Target, a bacterial DUF721 domain-containing protein: MRSLRELLERAAPPGVLEAARVLQAWEKVAGEDGLRADAEYRSGRLVLSASTSADAQELALRSESLRRRVNQHLGAEVVRELRVRSGTAR

Starting binder, a nanobody: QVQLVESGGGSVQAGGSLRLSCAASGVTSSIFNMGWFRQAPGKQREFVAAILWSDGSPYYADSVKGRFTITRDNAKNTMYLQMDSLKPEDTAVYYCNALVLDRGGSLYLYWGQGTQVTVSS

Backbone model:
């Protein structure tokens, strides 16, 4: 049976696979906390987009905890920096 | 900017059908995949179905296999979830999401706002 992880691994271009795995792990962490945040990943940096400045400040206070939990799902220190901004992801 | 808009939610009796749509606007690059998730009151969000955008390959959670069908219309940047044989336990807010690859090599995750599905016994 195929899982969402297997779909991402099968379909991702080689240069994109890490990003897809990170965003899947983020989706799992976010789901555990009841969060929906748009996100962007590139080269060790995960950027979360909150809809308001107040939400962004809240997420920023939790950023280190969220980063560690994402890396726990990945089994390695893949995300080296987690940033939060207000507005939509680019 | 990319926006995802769900539609098609509503109330039906058990055994009924609904069809959800999720339209992606503002996409200037490649959709990698799209998916449906749901969250019932007091429960964690759970995966329902996903579709690979390149070839339309579907993936389903075990709880919905055989009852739900995910499809997409590539020209319209829209995916659909046909929900048949609905049960009260399918009651939830349904959210779509999308992974979009931009030309700069970043991968983006976007979420819709959700649409309510209520199945009464």
């Amino acid at each position: 049976m195929r899982s969402l992880r297997e779909l991402l691994e099968r379909a991702a271009p080689p240069g994109v696979l890490e990003a897809a795995r990170v965003l899947q792990a983020w989706e799992k962490v976010a789901g555990e906390d009841g969060l929906r945040a748009d996100a962007e990943y590139r080269s060790g940096r995960l950027v979360l987009s909150a809809s308001t400045s107040a939400d962004a400040q809240e997420l920023a206070l939790r950023s280190e905890s969220l980063r560690r939990r994402v890396n726990q799902h990945l089994g390695a220190e893949v995300v080296r920096e987690l940033r939060v901004r207000s507005g939509t992801a680019r | 900017q990319v926006q995802l808009v769900e539609s098609g939610g509503g109330s039906v009796q058990a055994g009924g059908s609904l069809r959800l749509s999720c339209a992606a606007s503002g996409v200037t690059s490649s959709i990698f995949n799209m998916g449906w998730f749901r969250q019932a009151p007091g429960k964690q969000r759970e995966f329902v179905a996903a579709i690979l955008w390149s070839d339309g390959s579907p993936y389903y959670a075990d709880s919905v296999k055989g009852r739900f069908t995910i499809t997409r219309d590539n020209a319209k940047n829209t995916m659909y979830l046909q929900m048949d044989s609905l049960k009260p336990e399918d009651t939830a807010v349904y959210y779509c999401n999308a992974l979009v690859l931009d030309r700069g090599g970043s991968l983006y995750l976007y979420w819709g706002q959700g649409t309510q599905v209520t199945v009464s016994s």

The site spanned target helices bearing Leu4, Leu7, Leu8, Ala11, Val16, Leu23 and Glu27, and a loop and strand from Leu35 to Arg42. The nanobody's CDR3 paired with that strand, while CDR1 and CDR2 lay against the N-terminal helix. Numbering runs sequentially along each chain, not by an antibody scheme. Nothing was measured in a lab: structures and outcomes alike were computed. Each step was compared with the parent, the best design up to then.

With glutamate in place of Phe32, tyrosine in place of Leu52 and phenylalanine in place of Leu109, predicted binding was far weaker. The original residues had covered target Leu8, Leu7 and Leu23, respectively. No reliable complex emerged, though a charge in that nonpolar patch was a plausible liability.

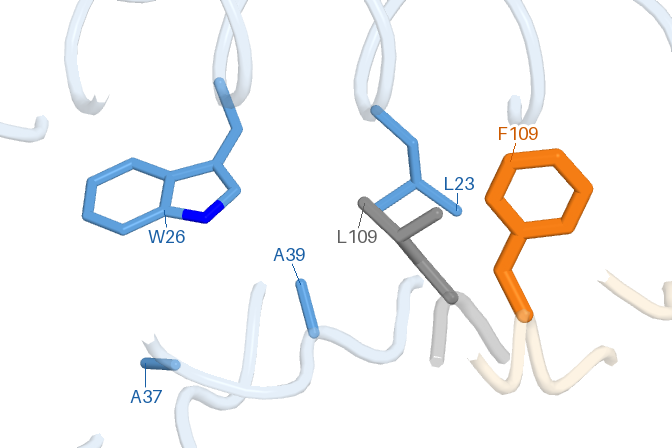
Phenylalanine in place of Leu109 near target Leu23, Trp26 and Ala39, with the old side chain gray, the new orange and the target blue. Each close-up shows one of several predicted models, with close polar atoms joined by dashes; the text follows the consensus of the predictions, so the two can differ.

Leucine in place of Phe32 and proline in place of Gly104 sharply worsened modelled binding, leaving the placement uncertain. Gly104 in CDR3 had hydrogen-bonded through its backbone to target Arg42, an arrangement that rigid proline may have disturbed.

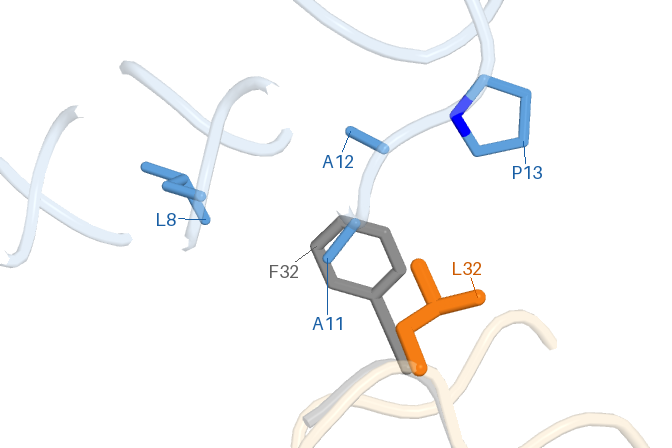
Leucine in place of Phe32, with target Leu8, Ala11, Ala12 and Pro13.

Once glycine replaced Ser57, threonine Gly104 and asparagine Tyr110, expected affinity was much lower. Ser57 had only grazed the target, whereas Tyr110 had rested on target Asp38 and Ala89. Without a dependable structure, the cause stayed open.

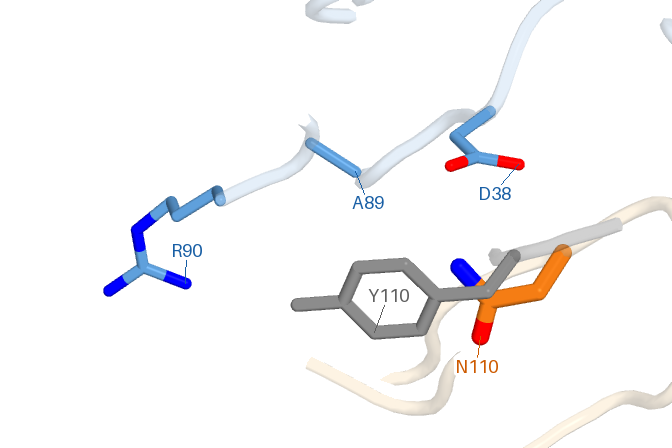
Asparagine in place of Tyr110, with target Asp38, Ala89 and Arg90.

In the predictions, tyrosine in place of Phe32, glutamate in place of Leu52 and alanine in place of Tyr108 badly compromised binding. The binder found no settled position. Glutamate probably suited target Leu7 and Ala11 poorly, and alanine could not reproduce Tyr108's hydrogen bond to target Glu40.

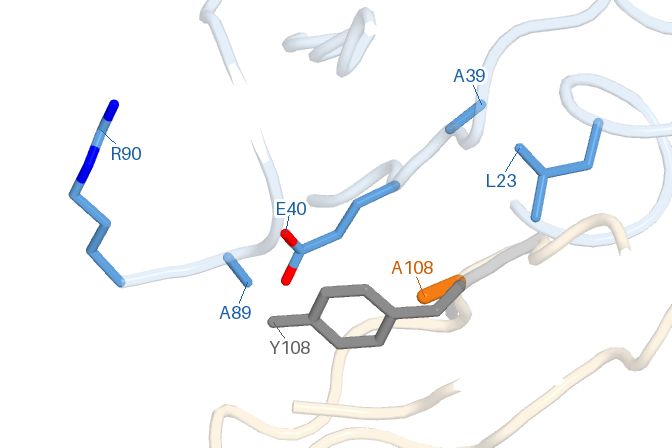
Alanine in place of Tyr108, with target Glu40, Ala89 and Arg90.

With tyrosine in place of Phe32 and lysine in place of Leu107, the binder was predicted to hold far less tightly, in no clear orientation. Leu107 had nestled among target Val16, Ala19, Ala20 and Leu23, where burying a charge would likely be costly.

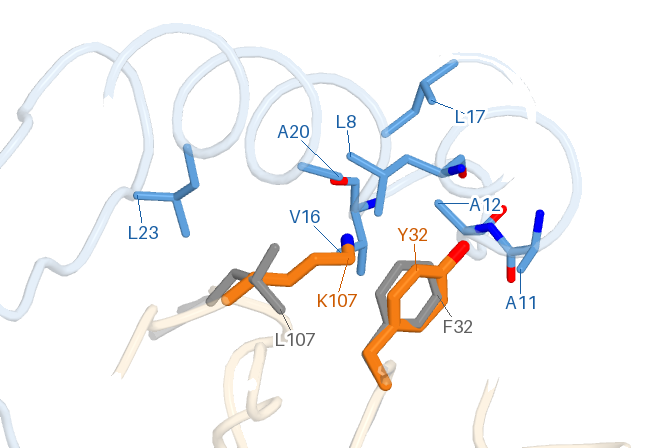
Lysine in place of Leu107 and tyrosine in place of Phe32, overlaid on the parent's pose near target Leu8, Val16 and Leu23.

Phenylalanine in place of Leu101 and lysine in place of Tyr108 greatly worsened computed binding. Leu101 had touched target Val16. Lysine might have paired with target Glu40, but the model offered no trustworthy complex to show it.

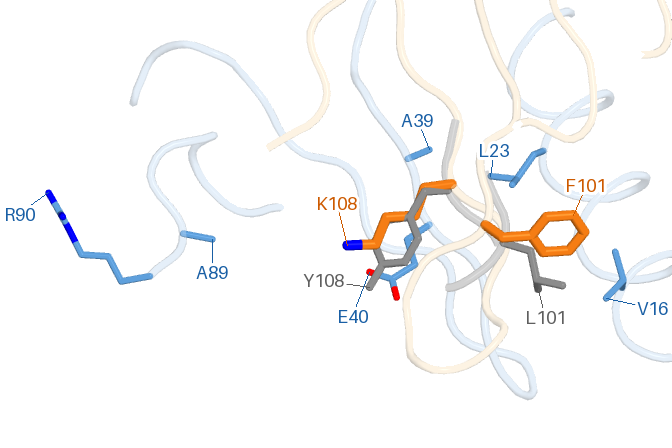
Lysine in place of Tyr108 and phenylalanine in place of Leu101, with target Val16, Glu40 and Arg90.

Once isoleucine replaced Val100 and glutamate replaced Leu101, predicted affinity fell steeply and the docking became unreliable. Val100 had no stable contact, so suspicion fell on the charge introduced beside nonpolar target Val16.

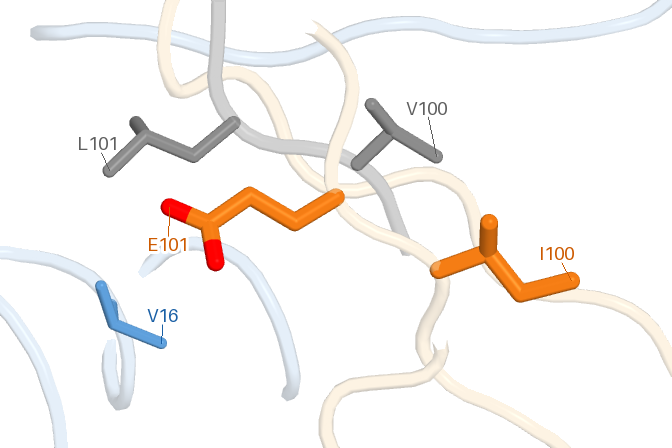
Glutamate in place of Leu101 and isoleucine in place of Val100, with target Val16.

As modelled, isoleucine in place of Phe32 and phenylalanine in place of Leu52 severely compromised binding, yielding no credible arrangement. Both positions stayed hydrophobic, hinting that shape also mattered against target Leu7, Leu8 and Ala11. The starting design was still the parent.

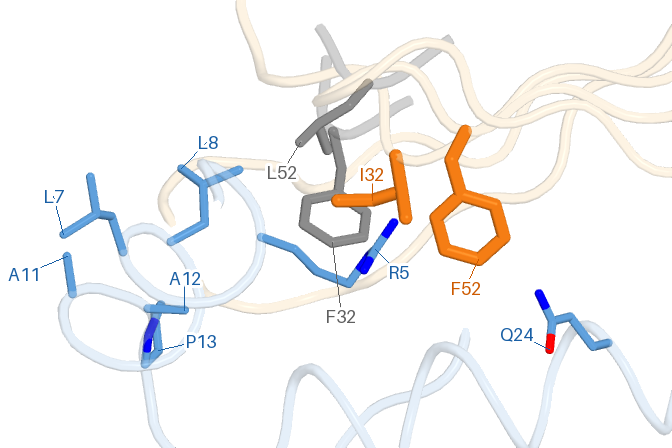
Isoleucine in place of Phe32 and phenylalanine in place of Leu52, with target Leu7, Leu8 and Ala11.

With isoleucine in place of Leu52 and histidine in place of Tyr108, predicted binding was far stronger. Ile52 kept the contacts with target Leu7 and Ala11. The smaller His108 still leaned on target Glu40 but gave up the hydrogen bond and the contacts with Ala89 and Arg90. Elsewhere, binder Tyr59 reached target Leu4, and binder Tyr95 hydrogen-bonded to target Arg36, whose like charge no longer lay near binder Arg45. Binder Asp102, however, approached target Glu40. The binder may have seated better overall, but neither mutation could be credited alone. This became the parent.

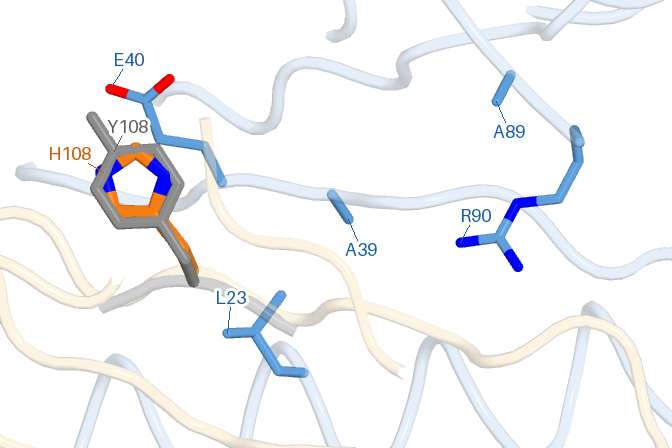
Histidine in place of Tyr108, with target Glu40, Ala89 and Arg90.

Proline in place of Ser57 and valine in place of Tyr110 worsened expected binding. Pro57 lost serine's faint touch on target Leu7 and Arg10, and binder Tyr59 left target Arg2, suggesting a shift in CDR2. Val110 still met target Asp38.

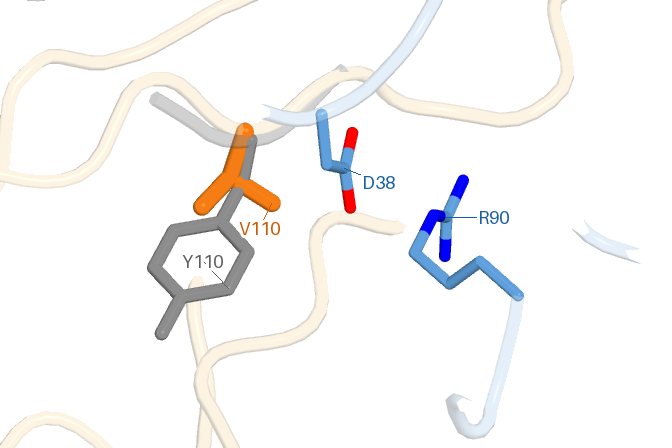
Valine in place of Tyr110, with target Asp38 and Arg90.

Once leucine replaced Phe32 and proline replaced Ser106, modelled affinity was lower. Leu32 touched target Pro13 instead of Leu8, Ala11 and Ala12. Pro106 lay against target Glu40 and Arg42 but lacked serine's hydrogen bond to Glu40. New bonds from binder His108 to target Glu40 and binder Tyr59 to target Arg10 apparently did not compensate.

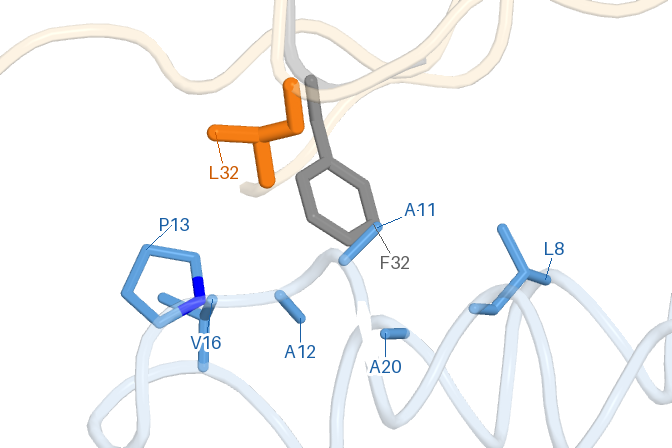
Leucine in place of Phe32, with target Leu8, Ala11, Ala12 and Pro13.

By computation, phenylalanine in place of Tyr59, asparagine in place of Gly104 and valine in place of Leu107 compromised binding. Phe59 kept target Arg2 but lost Ser3, Leu4 and Leu7, and the shorter Val107 no longer reached target Ala20. Asn104 preserved the backbone bond to target Arg42, so thinner packing seemed the likelier cause.

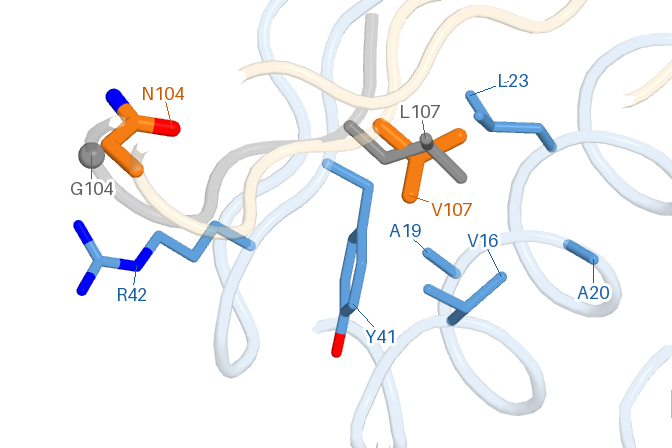
Valine in place of Leu107 and asparagine in place of Gly104, with target Val16, Ala20, Leu23 and Arg42.

With phenylalanine in place of Ser29, valine in place of Tyr59 and isoleucine in place of Val100, the binder was predicted to bind more tightly. Positions 29 and 100 made no lasting contact before or after. Val59 released target Arg2 but held Ser3, Leu4 and Leu7. Binder Asn33 and Ile52 gained target Leu8, and binder Ser57 settled on target Leu7. Compact valine may have let the helix draw closer, though it was never tested alone. All three mutations passed into the new parent.

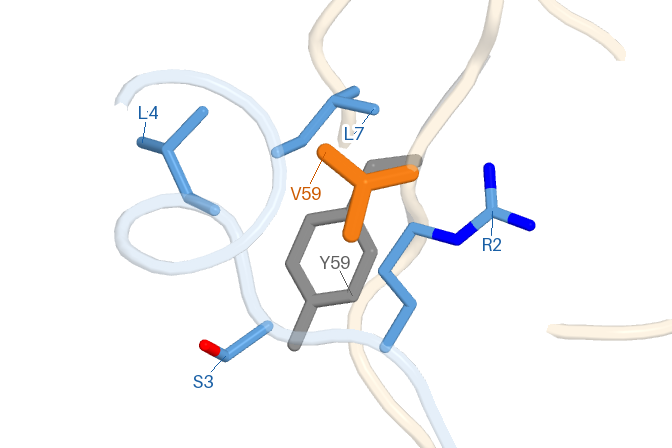
Valine in place of Tyr59, with target Arg2, Ser3, Leu4 and Leu7.

Valine in place of Leu107 and phenylalanine in place of Leu109 markedly worsened predicted binding. Val107 lost target Val16 and Ala20, while Phe109 extended from target Leu23 to Trp26, Glu27 and Ala39. Strand pairing survived, but the hydrogen bonds from binder Arg45 to target Glu27's backbone and from binder Gly112 to target Arg36 vanished. The ring may have wedged the surfaces apart.

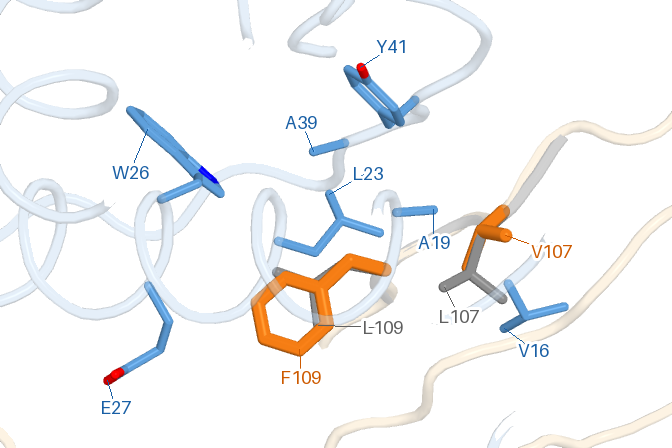
Valine in place of Leu107 and phenylalanine in place of Leu109, with target Val16, Leu23, Trp26 and Glu27.

Once tyrosine replaced Phe32 and phenylalanine replaced Leu109, computed affinity was far lower, with no convincing complex. Both added bulk at nonpolar contacts, around target Leu8 and Leu23, so crowding was a possible cause.

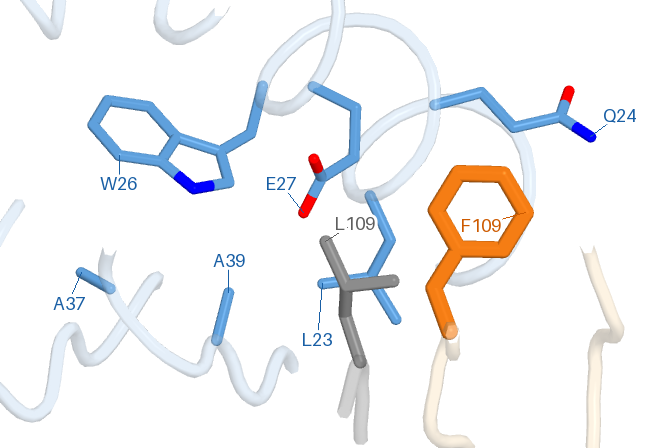
Phenylalanine in place of Leu109, with target Leu23, Trp26, Glu27 and Ala39.

In the model, proline in place of Asn97, asparagine in place of Gly104 and alanine in place of His108 heavily compromised binding and left the pose unresolved. Asn97 had only brushed target Glu27, but proline could have distorted the base of CDR3, and alanine offered target Glu40 little surface.

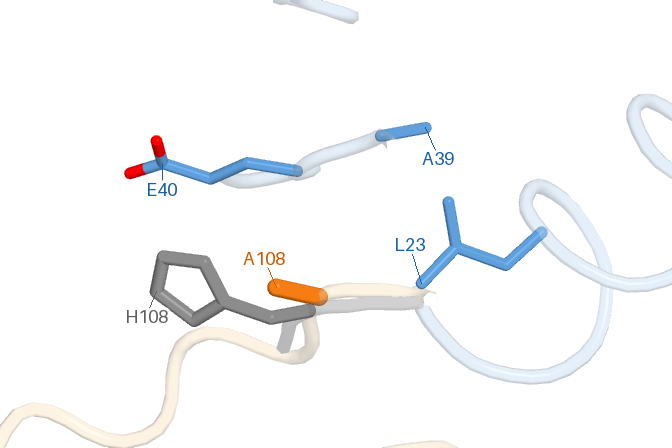
Alanine in place of His108, overlaid on the parent's pose near target Leu23, Ala39 and Glu40.

With glycine in place of Asn33 and asparagine in place of Tyr110, expected binding was weaker. Asn110 stayed on target Asp38 and added a hydrogen bond to it. However, both Gly33 and binder Ile52 lacked the parent's contact with target Leu8, which perhaps outweighed that gain.

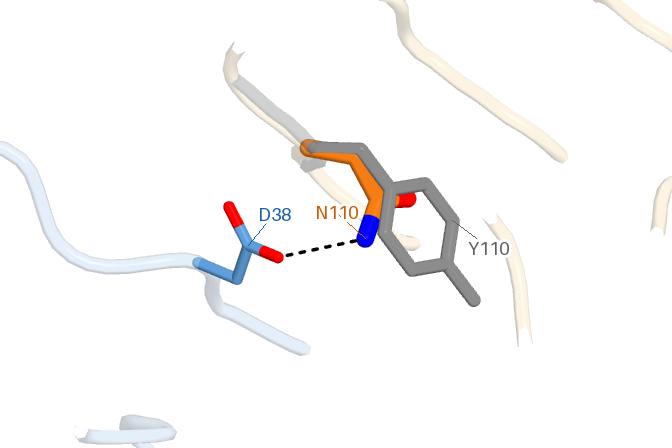
Asparagine in place of Tyr110, with target Asp38.

The best design carried Phe29, Ile52, Val59, Ile100 and His108, and was predicted to bind far better than the start, with a confidently modelled interface.

Its sequence: QVQLVESGGGSVQAGGSLRLSCAASGVTFSIFNMGWFRQAPGKQREFVAAIIWSDGSPVYADSVKGRFTITRDNAKNTMYLQMDSLKPEDTAVYYCNALILDRGGSLHLYWGQGTQVTVSS

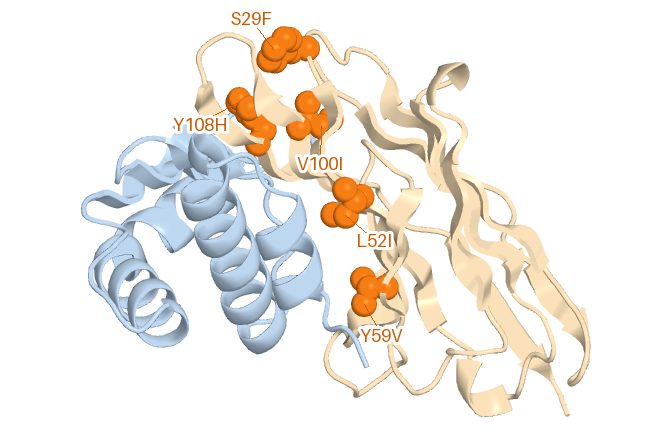
The whole final complex, with the target pale blue, the binder pale orange and side chains differing from the start as orange spheres.

The predictions favored close nonpolar cover of target Leu4, Leu7, Leu8 and Ala11, supplied by binder Phe32, Phe47 and the compact, branched Ile52 and Val59, with help from Asn33. They favored leucines at binder positions 99, 101, 107 and 109 over target Val16 to Leu23, and a CDR3 backbone bonded to target Ala39, Tyr41 and Arg42. At the polar rim, binder Ser106 and His108 met target Glu40, Tyr110 met Asp38, Arg45 formed a salt bridge with Glu27, and Tyr95 bonded to Arg36. Disfavored designs included those with charges on the nonpolar patches, any tested replacement of Phe32, a shorter side chain at 107, a ring at 109 or prolines in the binding loops. Because mutations always came in groups, each of these preferences remained an inference.